# Reading a nanobody interface with an ABC transporter substrate-binding protein

Our target is an ABC transporter substrate-binding protein from Spirochaetota, or possibly one domain of it. The site is a largely helical surface where hydrophobic side chains lie among charged ones.

Here is the target: MAVDKHINYFELEKACQKPGCPLCRIIRDRSWRYLDNMLFEHVSDRGFRALHRQAGGFCPEHSAKLVNFRDGLAVAILGRDILEDRIRHFKSRKPWRPRGTCPICLERKRIEQEYLSFLLEVGEERPDDRALIQWFTASEGLCAPHYGMLLELKKRPPRWLVQFQEDKFSRLMERVNRFIELSAYGRQQEFAALPEADKLVWKELARTLRGSGDAEKEE

And here is the starting nanobody, our first baseline: DVQLVESGGGLVQAGGSLRLSCAASGFTSNYYIAYWGRQAPGKGREWVSGIDVETGDTAYASSVKGRFTISRDNAKNTLYLQMNNLKPEDTALYYCARYTDYFLEYKTYWGQGTQVTVSS

In silico complex, binder last:
């Protein structure tokens, strides 16, 4: 089976129905699932613990997410491995140089490559691709960081995607300019008449510029 | 040992209905995407429908939306596909699958499938 296309259609349709960059949403949801599955199945797994030790633990963002699961035993088991290594290393008085990368950050990079490459292949020929285009263009689209990554890939993006993303960013700029203008003293009635989404455009702008953090709990 | 076993296929006239079942055993993960695919003779595999068991979110291929309904029974660890208003082009081997979102490995497990034949 050309297998992961089925999952890509499913995950994008699901993510496009929610606020924010669909790719950030997929990454965040997978990060949550990875931590939960790790706690359930793998905190005692010697292979995983070796990978975790080689990385020097999770990065600060993903460490904070782990603590929020409130599984003290898992935090203690994984943290003890790291503390033991740190204590031994402090005696050396050399710079701390973990040999690996946070496992969840590695998975984020794989997800980014997979979905950005998939979007490059979405055309207007197949019915499921046309449906995906409809879901995607009804969404907020890619955040600035992920659109930048898409443009750095060697294959040119399809016209529908470039047109959508550039129109979306330009329209966001217009909405932001209107929000700033109507926030001026004496224009409160005009501000109150804005659509609710436009009153909150500063939140959409922030997540468009930085993406949603994959350690943050969904509001 | 993990296993997915489909049942409920058969021969049906156009316009009819069938309900497929997929019984799962041996799985330990609580977080997965379950889905149905199909393969007609001489054709490539086609996405049909999926469900995220954590959120309950569902999705459908455009060719079946409005006619097919995916559901599950957690107590029985069983996935269902209700197929209504069947058409001859729905004739295919239907298989269920699970996709587990796991550290550093994505694995899809498939059943062997159940045949659905829709006569005109």
């Amino acid at each position: 089976m050309a297998v992961d296309k089925h999952i890509n259609y499913f995950e994008l349709e699901k993510a496009c129905q929610k606020p924010g960059c669909p790719l950030c949403r997929i990454i965040r949801d997978r990060s949550w699932r990875y931590l939960d599955n790790m706690l359930f199945e793998h905190v005692s797994d010697r292979g995983f613990r070796a990978l975790h030790r080689q990385a020097g633990g999770f990065c600060p963002e993903h460490s904070a997410k782990l603590v929020n699961f409130r599984d003290g035993l898992a935090v203690a088991i994984l943290g003890r491995d790291i503390l033991e290594d740190r204590i031994r290393h402090f005696k050396s008085r050399k710079p701390w140089r973990p040999r690996g990368t946070c496992p969840i950050c590695l998975e984020r990079k794989r997800i980014e490559q997979e979905y950005l490459s998939f979007l490059l292949e979405v055309g207007e020929e197949r019915p499921d691709d046309r449906a995906l285009i409809q879901w995607f263009t009804a969404s907020e689209g890619l955040c600035a960081p992920h659109y930048g990554m898409l443009l750095e890939l060697k294959k040119r993006p399809p016209r529908w995607l470039v047109q959508f993303q550039e129109d979306k960013f330009s329209r966001l700029m217009e909405r932001v300019n209107r929000f700033i203008e109507l926030s001026a003293y004496g224009r409160q009635q005009e501000f109150a008449a804005l659509p609710e989404a436009d009153k909150l455009v500063w939140k959409e702008l922030a997540r468009t510029l930085r993406g949603s953090g994959d350690a943050e709990k969904e509001e | 040992d993990v296993q997915l076993v489909e049942s409920g296929g058969g021969l049906v006239q156009a316009g009819g209905s069938l309900r497929l079942s997929c019984a799962a055993s041996g799985f330990t993960s609580n977080y997965y995407i379950a889905y149905w695919g199909r393969q007609a003779p001489g054709k490539g595999r086609e996405w049909v429908s999926g469900i995220d068991v954590e959120t309950g979110d569902t999705a459908y291929a455009s060719s079946v939306k409005g006619r097919f309904t995916i559901s599950r029974d957690n107590a029985k660890n069983t996935l269902y596909l209700q197929m209504n208003n069947l058409k001859p082009e729905d004739t295919a081997l239907y298989y269920c699958a699970r996709y587990t979102d796991y550290f550093l490995e994505y694995k899809t497990y498939w059943g062997q499938g159940t045949q659905v034949t829709v006569s005109s």

All structures and binding outcomes here are computed predictions, not experimental measurements. We compare each candidate with the baseline, the best design so far.

## T28Y+D101M

The T28Y+D101M change is predicted to be neutral for binding. In CDR1, binder Tyr28 makes fuller contact with target Glu41. In CDR3, Met101 rests against target Asn37, replacing a backbone hydrogen bond. Gain and loss may cancel, and the baseline stays.

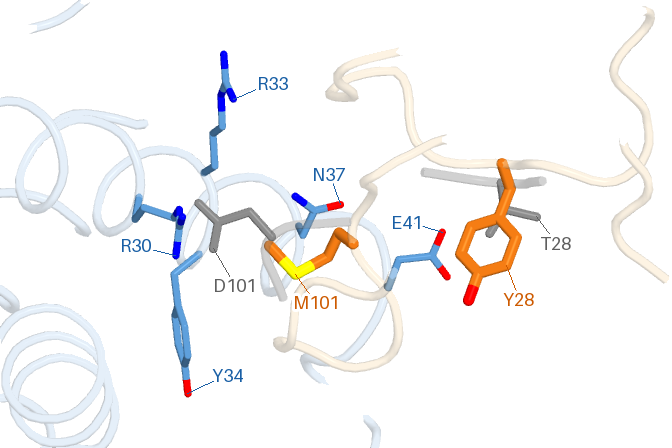
T28Y+D101M near target Asn37 and Glu41, with old side chains gray, new ones orange and target residues blue. In every panel, a dashed line is a polar contact in that particular model; the discussion ignores those that don't recur across predictions.

## D101N+Y102E

Given D101N+Y102E, the model expects essentially unaltered binding. Binder residue 101 loses its backbone hydrogen bond to target Asn37. Its neighbour Glu102 gives up the ring contact with target His42 but has a backbone hydrogen bond there. We keep neither mutation.

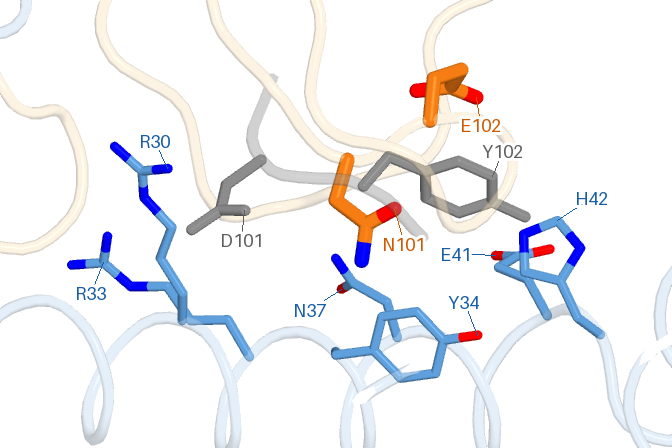
D101N+Y102E beside target Asn37 and His42.

## S29A

For S29A, the predicted verdict is stabilizing for binding. In CDR1, Ser29 only grazes target Asn37 and Glu41, and alanine makes no lasting contact, so the benefit is probably indirect. Binder Asp101 takes over from Asp52 in a salt bridge to target Arg33. Binder Tyr102 gains target Glu41, while binder Tyr31 leaves target Asp36. We carry S29A forward.

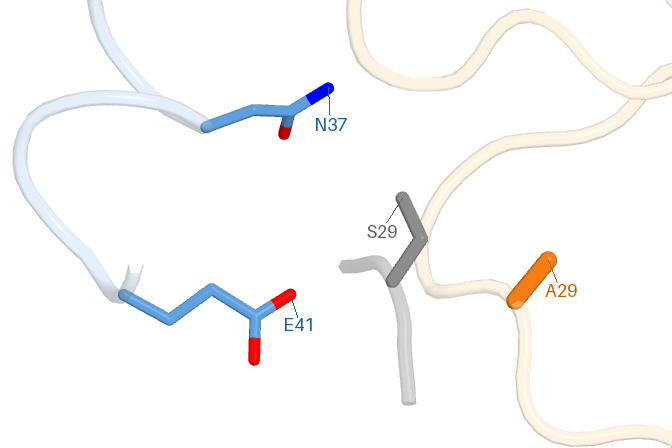
S29A near target Asn37 and Glu41.

## T55S+Y99R

The T55S+Y99R change badly hurts predicted binding. In the baseline, binder Tyr99 lies against target Ile7, and Thr55 in CDR2 skims target Lys14. This candidate cannot be placed reliably, so we have no new contacts to read. A charge beside that isoleucine may be costly, but neither mutation is isolated.

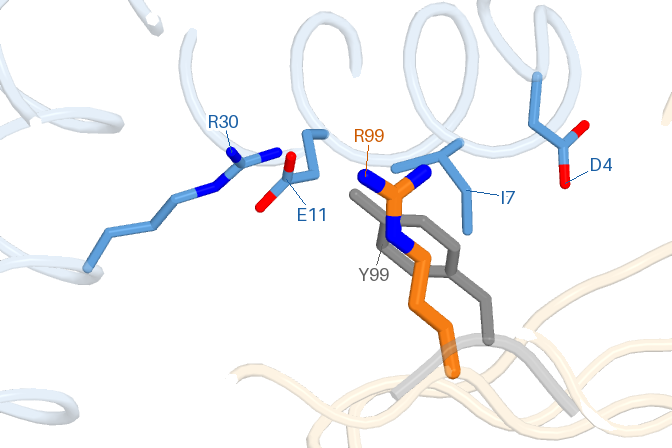
Y99R with target Asp4, Ile7, Glu11 and Arg30.

## Y99F

With Y99F, we expect diminished binding. Binder Phe99 keeps target Ile7 and adds Val3, so its own contacts don't explain the decline. Removing the hydroxyl may shift CDR3, where Tyr102 loses its packing against target Glu41.

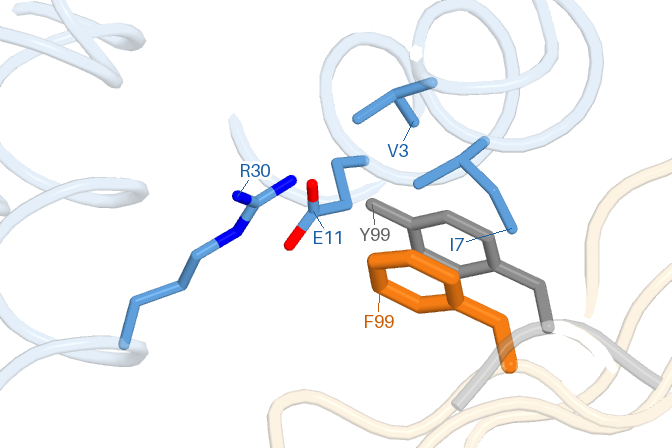
Y99F beside target Val3 and Ile7.

## Y102G+Y106R

For Y102G+Y106R, the computed verdict is destabilizing. Binder Gly102 loses the tyrosine's hydrogen bonds to target Glu41 and His42. Binder Arg106 trades a hydrogen bond to target Glu107 for a salt bridge to Glu114, but sits near the target's Arg30 and Arg110. Lost ring contacts and charge repulsion could both contribute.

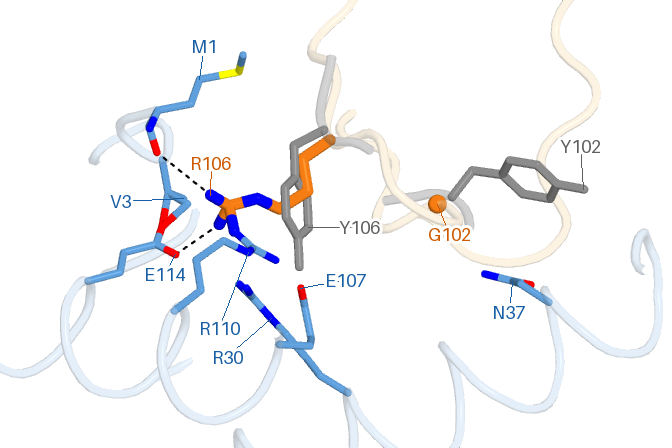
Y102G+Y106R among target Arg30, Asn37, Glu107, Arg110 and Glu114.

## Y106E

The Y106E change hurts modelled binding. Binder Glu106 forms salt bridges with target Arg30 and Arg110, yet approaches the like-charged Glu114 and loses Glu107. This patch carries both charges, so a neutral ring that can hydrogen-bond plausibly suits it better than either charge.

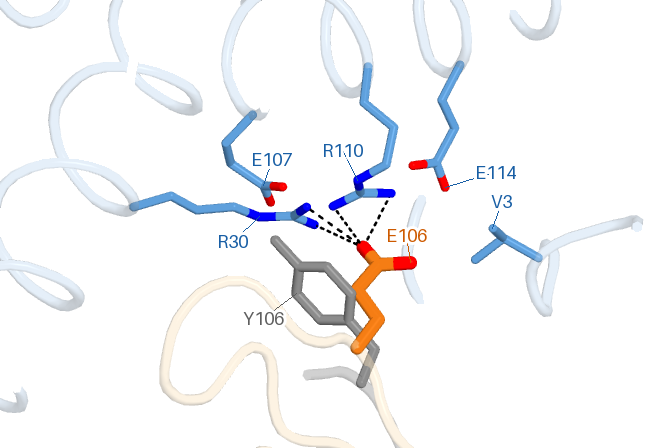
Y106E among target Arg30, Glu107, Arg110 and Glu114.

## Y99F+F103Y

Given Y99F+F103Y, the model expects sharply diminished binding. Binder residue 99 still meets target Ile7, but Tyr103 in CDR3 loses target Asn37 and Met38. Since Y99F alone costs less, we can infer that the extra hydroxyl at 103 fits poorly into a largely hydrophobic patch.

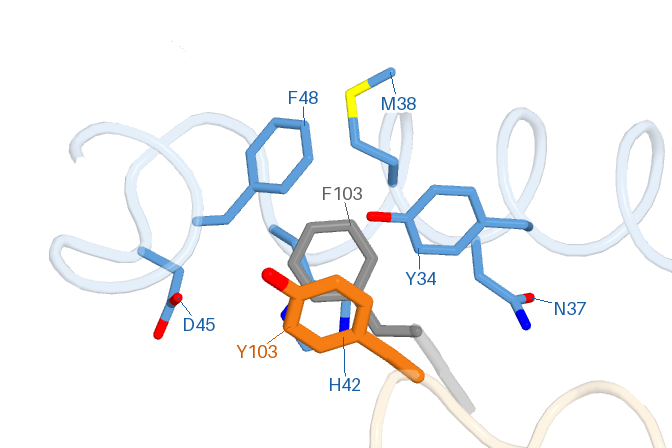
F103Y with target Tyr34, Asn37, Met38, His42 and Phe48.

## T55N+Y106R

The prediction for T55N+Y106R is a less stable complex. Binder residue 55 remains at the fringe of target Lys14. Binder Arg106 again loses target Glu107 and lies near Arg30 and Arg110. Repulsion is a reasonable suspect, though the pairing leaves that open.

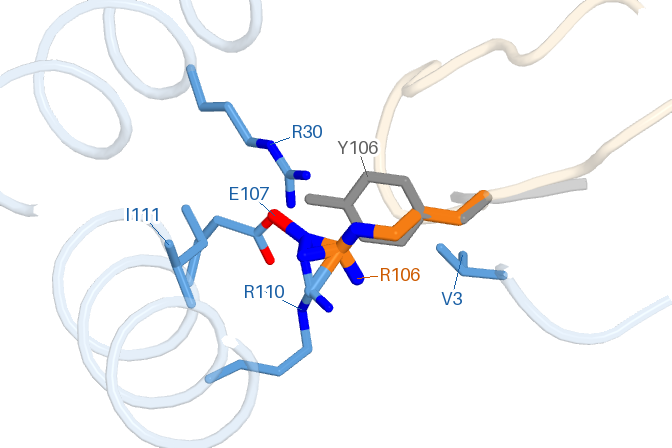
Y106R near target Arg30, Glu107 and Arg110.

## Y31P+Y106H

The Y31P+Y106H change is predicted to hurt binding. In CDR1, Pro31 drops the contact with target Arg33. Binder His106 hydrogen-bonds to target Arg110 and leaves Arg30 and Glu107. Either the smaller ring or proline's constrained backbone could be responsible.

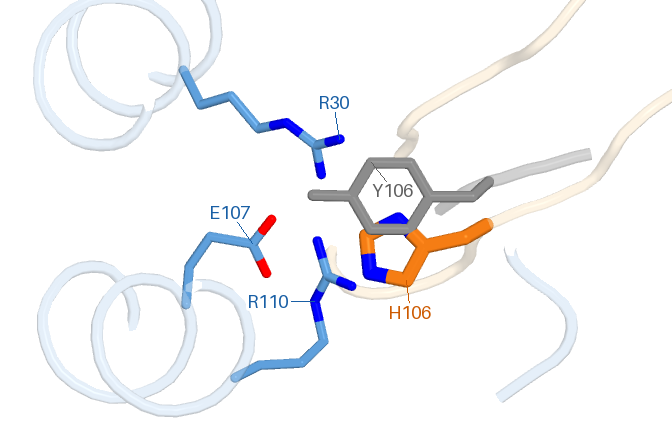
Y106H beside target Arg30, Glu107 and Arg110.

## Y31Q+D52E

With Y31Q+D52E, the model expects improved binding. Binder Gln31 largely withdraws from target Arg33, and binder Tyr32 now lies against that arginine and hydrogen-bonds to target Glu11. In CDR2, the longer Glu52 preserves the contact with target Phe10 and the salt bridge to Lys14. Recruiting Tyr32 may explain the gain, but we cannot credit either mutation alone. Both join the baseline.

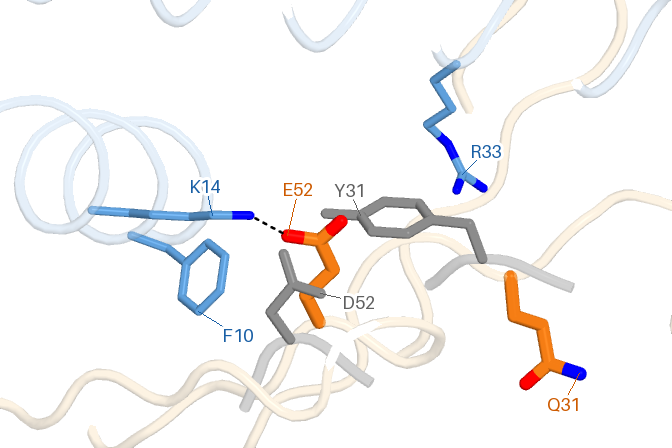
Y31Q+D52E with target Phe10, Lys14 and Arg33.

## I33L+F103H

For I33L+F103H, the modelled verdict is destabilizing. In CDR1, Leu33 meets target Ile7 and Phe10 just as isoleucine does. Binder His103 retains target His42 but loses Asp45. The smaller, more polar ring may be the cause, although leucine's different branching could matter too.

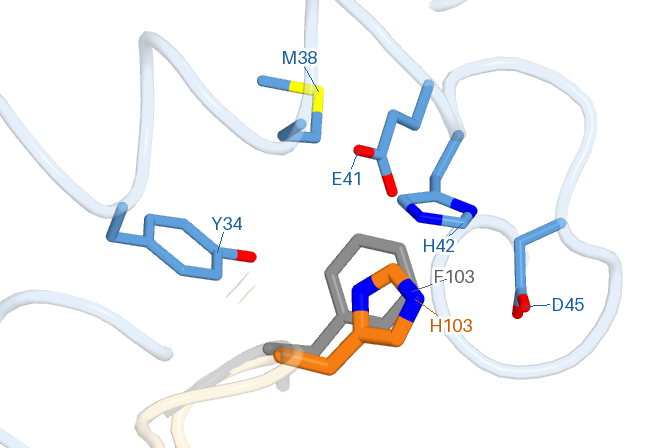
F103H near target Tyr34, His42 and Asp45.

## Y35T+Y99T

The Y35T+Y99T change helps predicted binding. In CDR1, Thr35 keeps target His6 and releases Ile7, while binder Thr99 keeps target Ile7 and hydrogen-bonds to His6 instead of Arg30. Two smaller side chains may let the surfaces settle together: binder framework Trp47 gains target Asp128 and Trp135, and binder Phe103 regains target Tyr34. We carry the pair forward.

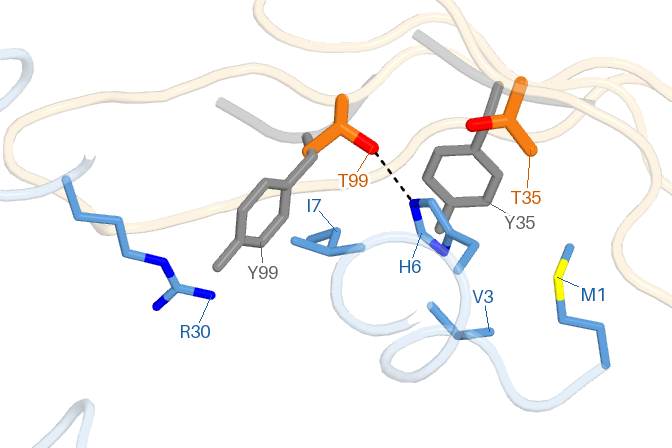
Y35T+Y99T beside target His6, Ile7 and Arg30.

## A34T

Given A34T, expected binding is about the same. Neither side chain at this CDR1 position holds a contact with the target. Elsewhere, binder Ser62 gains a hydrogen bond to target Trp135, while binder Phe103 loses target Phe48. The baseline keeps alanine.

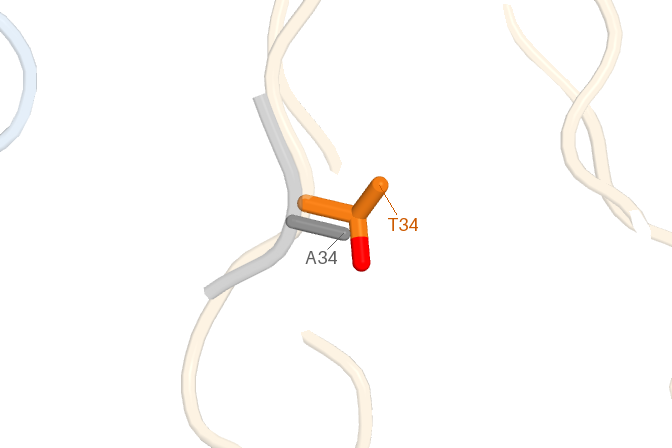
A34T, with no target residue near enough to be drawn.

## F103I

For F103I, the predicted verdict is strongly destabilizing. Binder Phe103 nestles among target Tyr34, Asn37, Met38 and Phe48, whereas isoleucine reaches only Tyr34 and His42. Binder Thr99 and Thr108 also lose hydrogen bonds to target His6. Hydrophobicity alone seems insufficient without the ring's shape and reach.

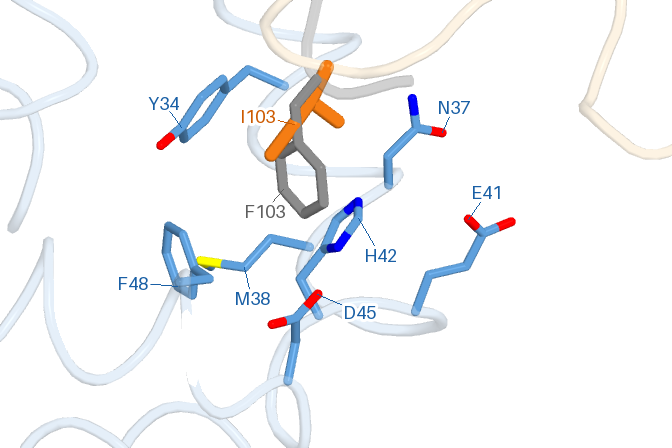
F103I among target Tyr34, Asn37, Met38, His42 and Phe48.

## T58Y+L104W

The T58Y+L104W change severely hurts computed binding. In CDR2, Tyr58 gains a backbone hydrogen bond to target Lys14. In CDR3, Trp104 keeps leucine's contacts with target Tyr34 and Glu107 and bonds to the backbone of Arg30. However, binder Lys65 loses its salt bridge to target Glu13, and binder Tyr102 its hydrogen bond to target Asp45. The added bulk may displace the nanobody.

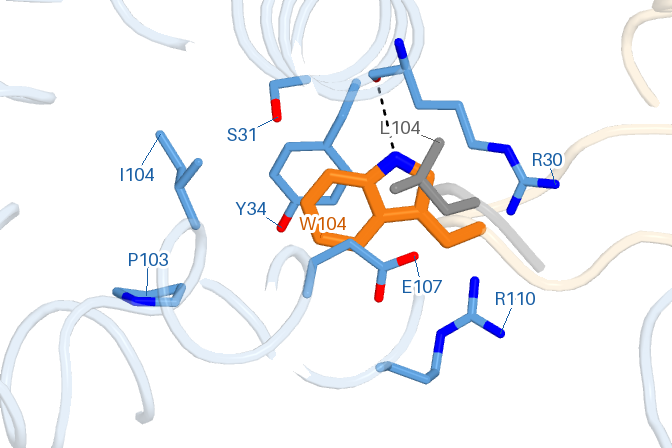
L104W with target Arg30, Tyr34 and Glu107.

## Y102N+L104Y

Given Y102N+L104Y, the model expects weaker binding. Binder Asn102 loses touch with target Glu41 and Asp45. Binder Tyr104 keeps target Tyr34 but loses Arg30 and Glu107. One side chain may be too short and the other too large, and the baseline stands.

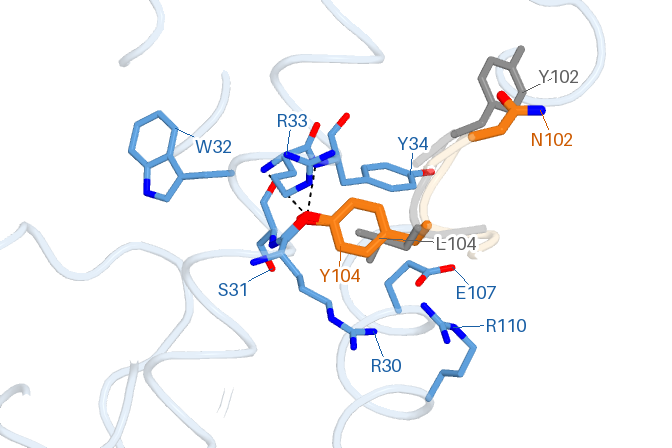
Y102N+L104Y near target Arg30, Tyr34 and Glu107.

## What this target wants from a binder

The best candidate carries S29A+Y31Q+Y35T+D52E+Y99T. Its predicted binding is far better than the start's, and its interface is modelled with confidence.

Here is its sequence: DVQLVESGGGLVQAGGSLRLSCAASGFTANQYIATWGRQAPGKGREWVSGIEVETGDTAYASSVKGRFTISRDNAKNTLYLQMNNLKPEDTALYYCARTTDYFLEYKTYWGQGTQVTVSS

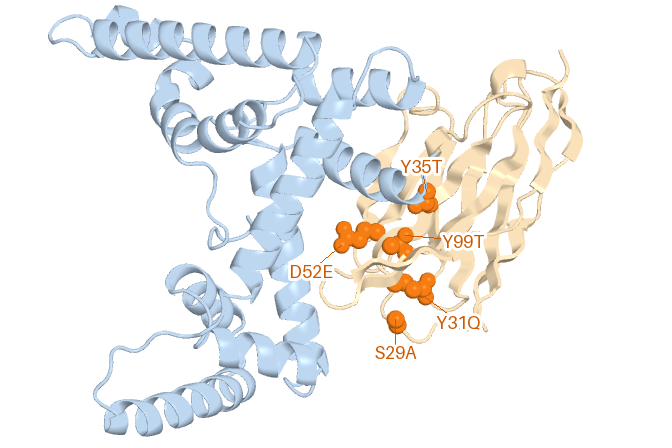
The final complex, with the target pale blue, the binder pale orange and side chains that differ from the start as orange spheres.

So what do the predictions favor? In the binder's CDR3, they favor Phe103 against target Tyr34, Met38 and Phe48, and a neutral Tyr106 beside target Ile7 and Arg30. Single mutations support both choices. Binder Tyr102 and Leu104 also look worth keeping, though that evidence comes from pairs, and one pair tolerates glutamate at 102.

Around target His6 and Ile7, they favor threonines together at binder positions 35 and 99, with an uncharged, hydroxyl-bearing residue apparently preferred at 99. Binder Ile33 and Trp47 supply hydrophobic cover for target Phe10, while the acidic binder residues Glu52 and Asp57 pair with target Lys14. In CDR1, the favored arrangement has Ala29 and Gln31 standing back while Tyr32 makes contact.

Finally, the predictions argue against a charge at binder position 106, against replacing Phe103, and more tentatively against arginine at 99 or extra bulk at 104. A new hydrogen bond or salt bridge can accompany weaker predicted binding, so judge each mutation across the whole interface.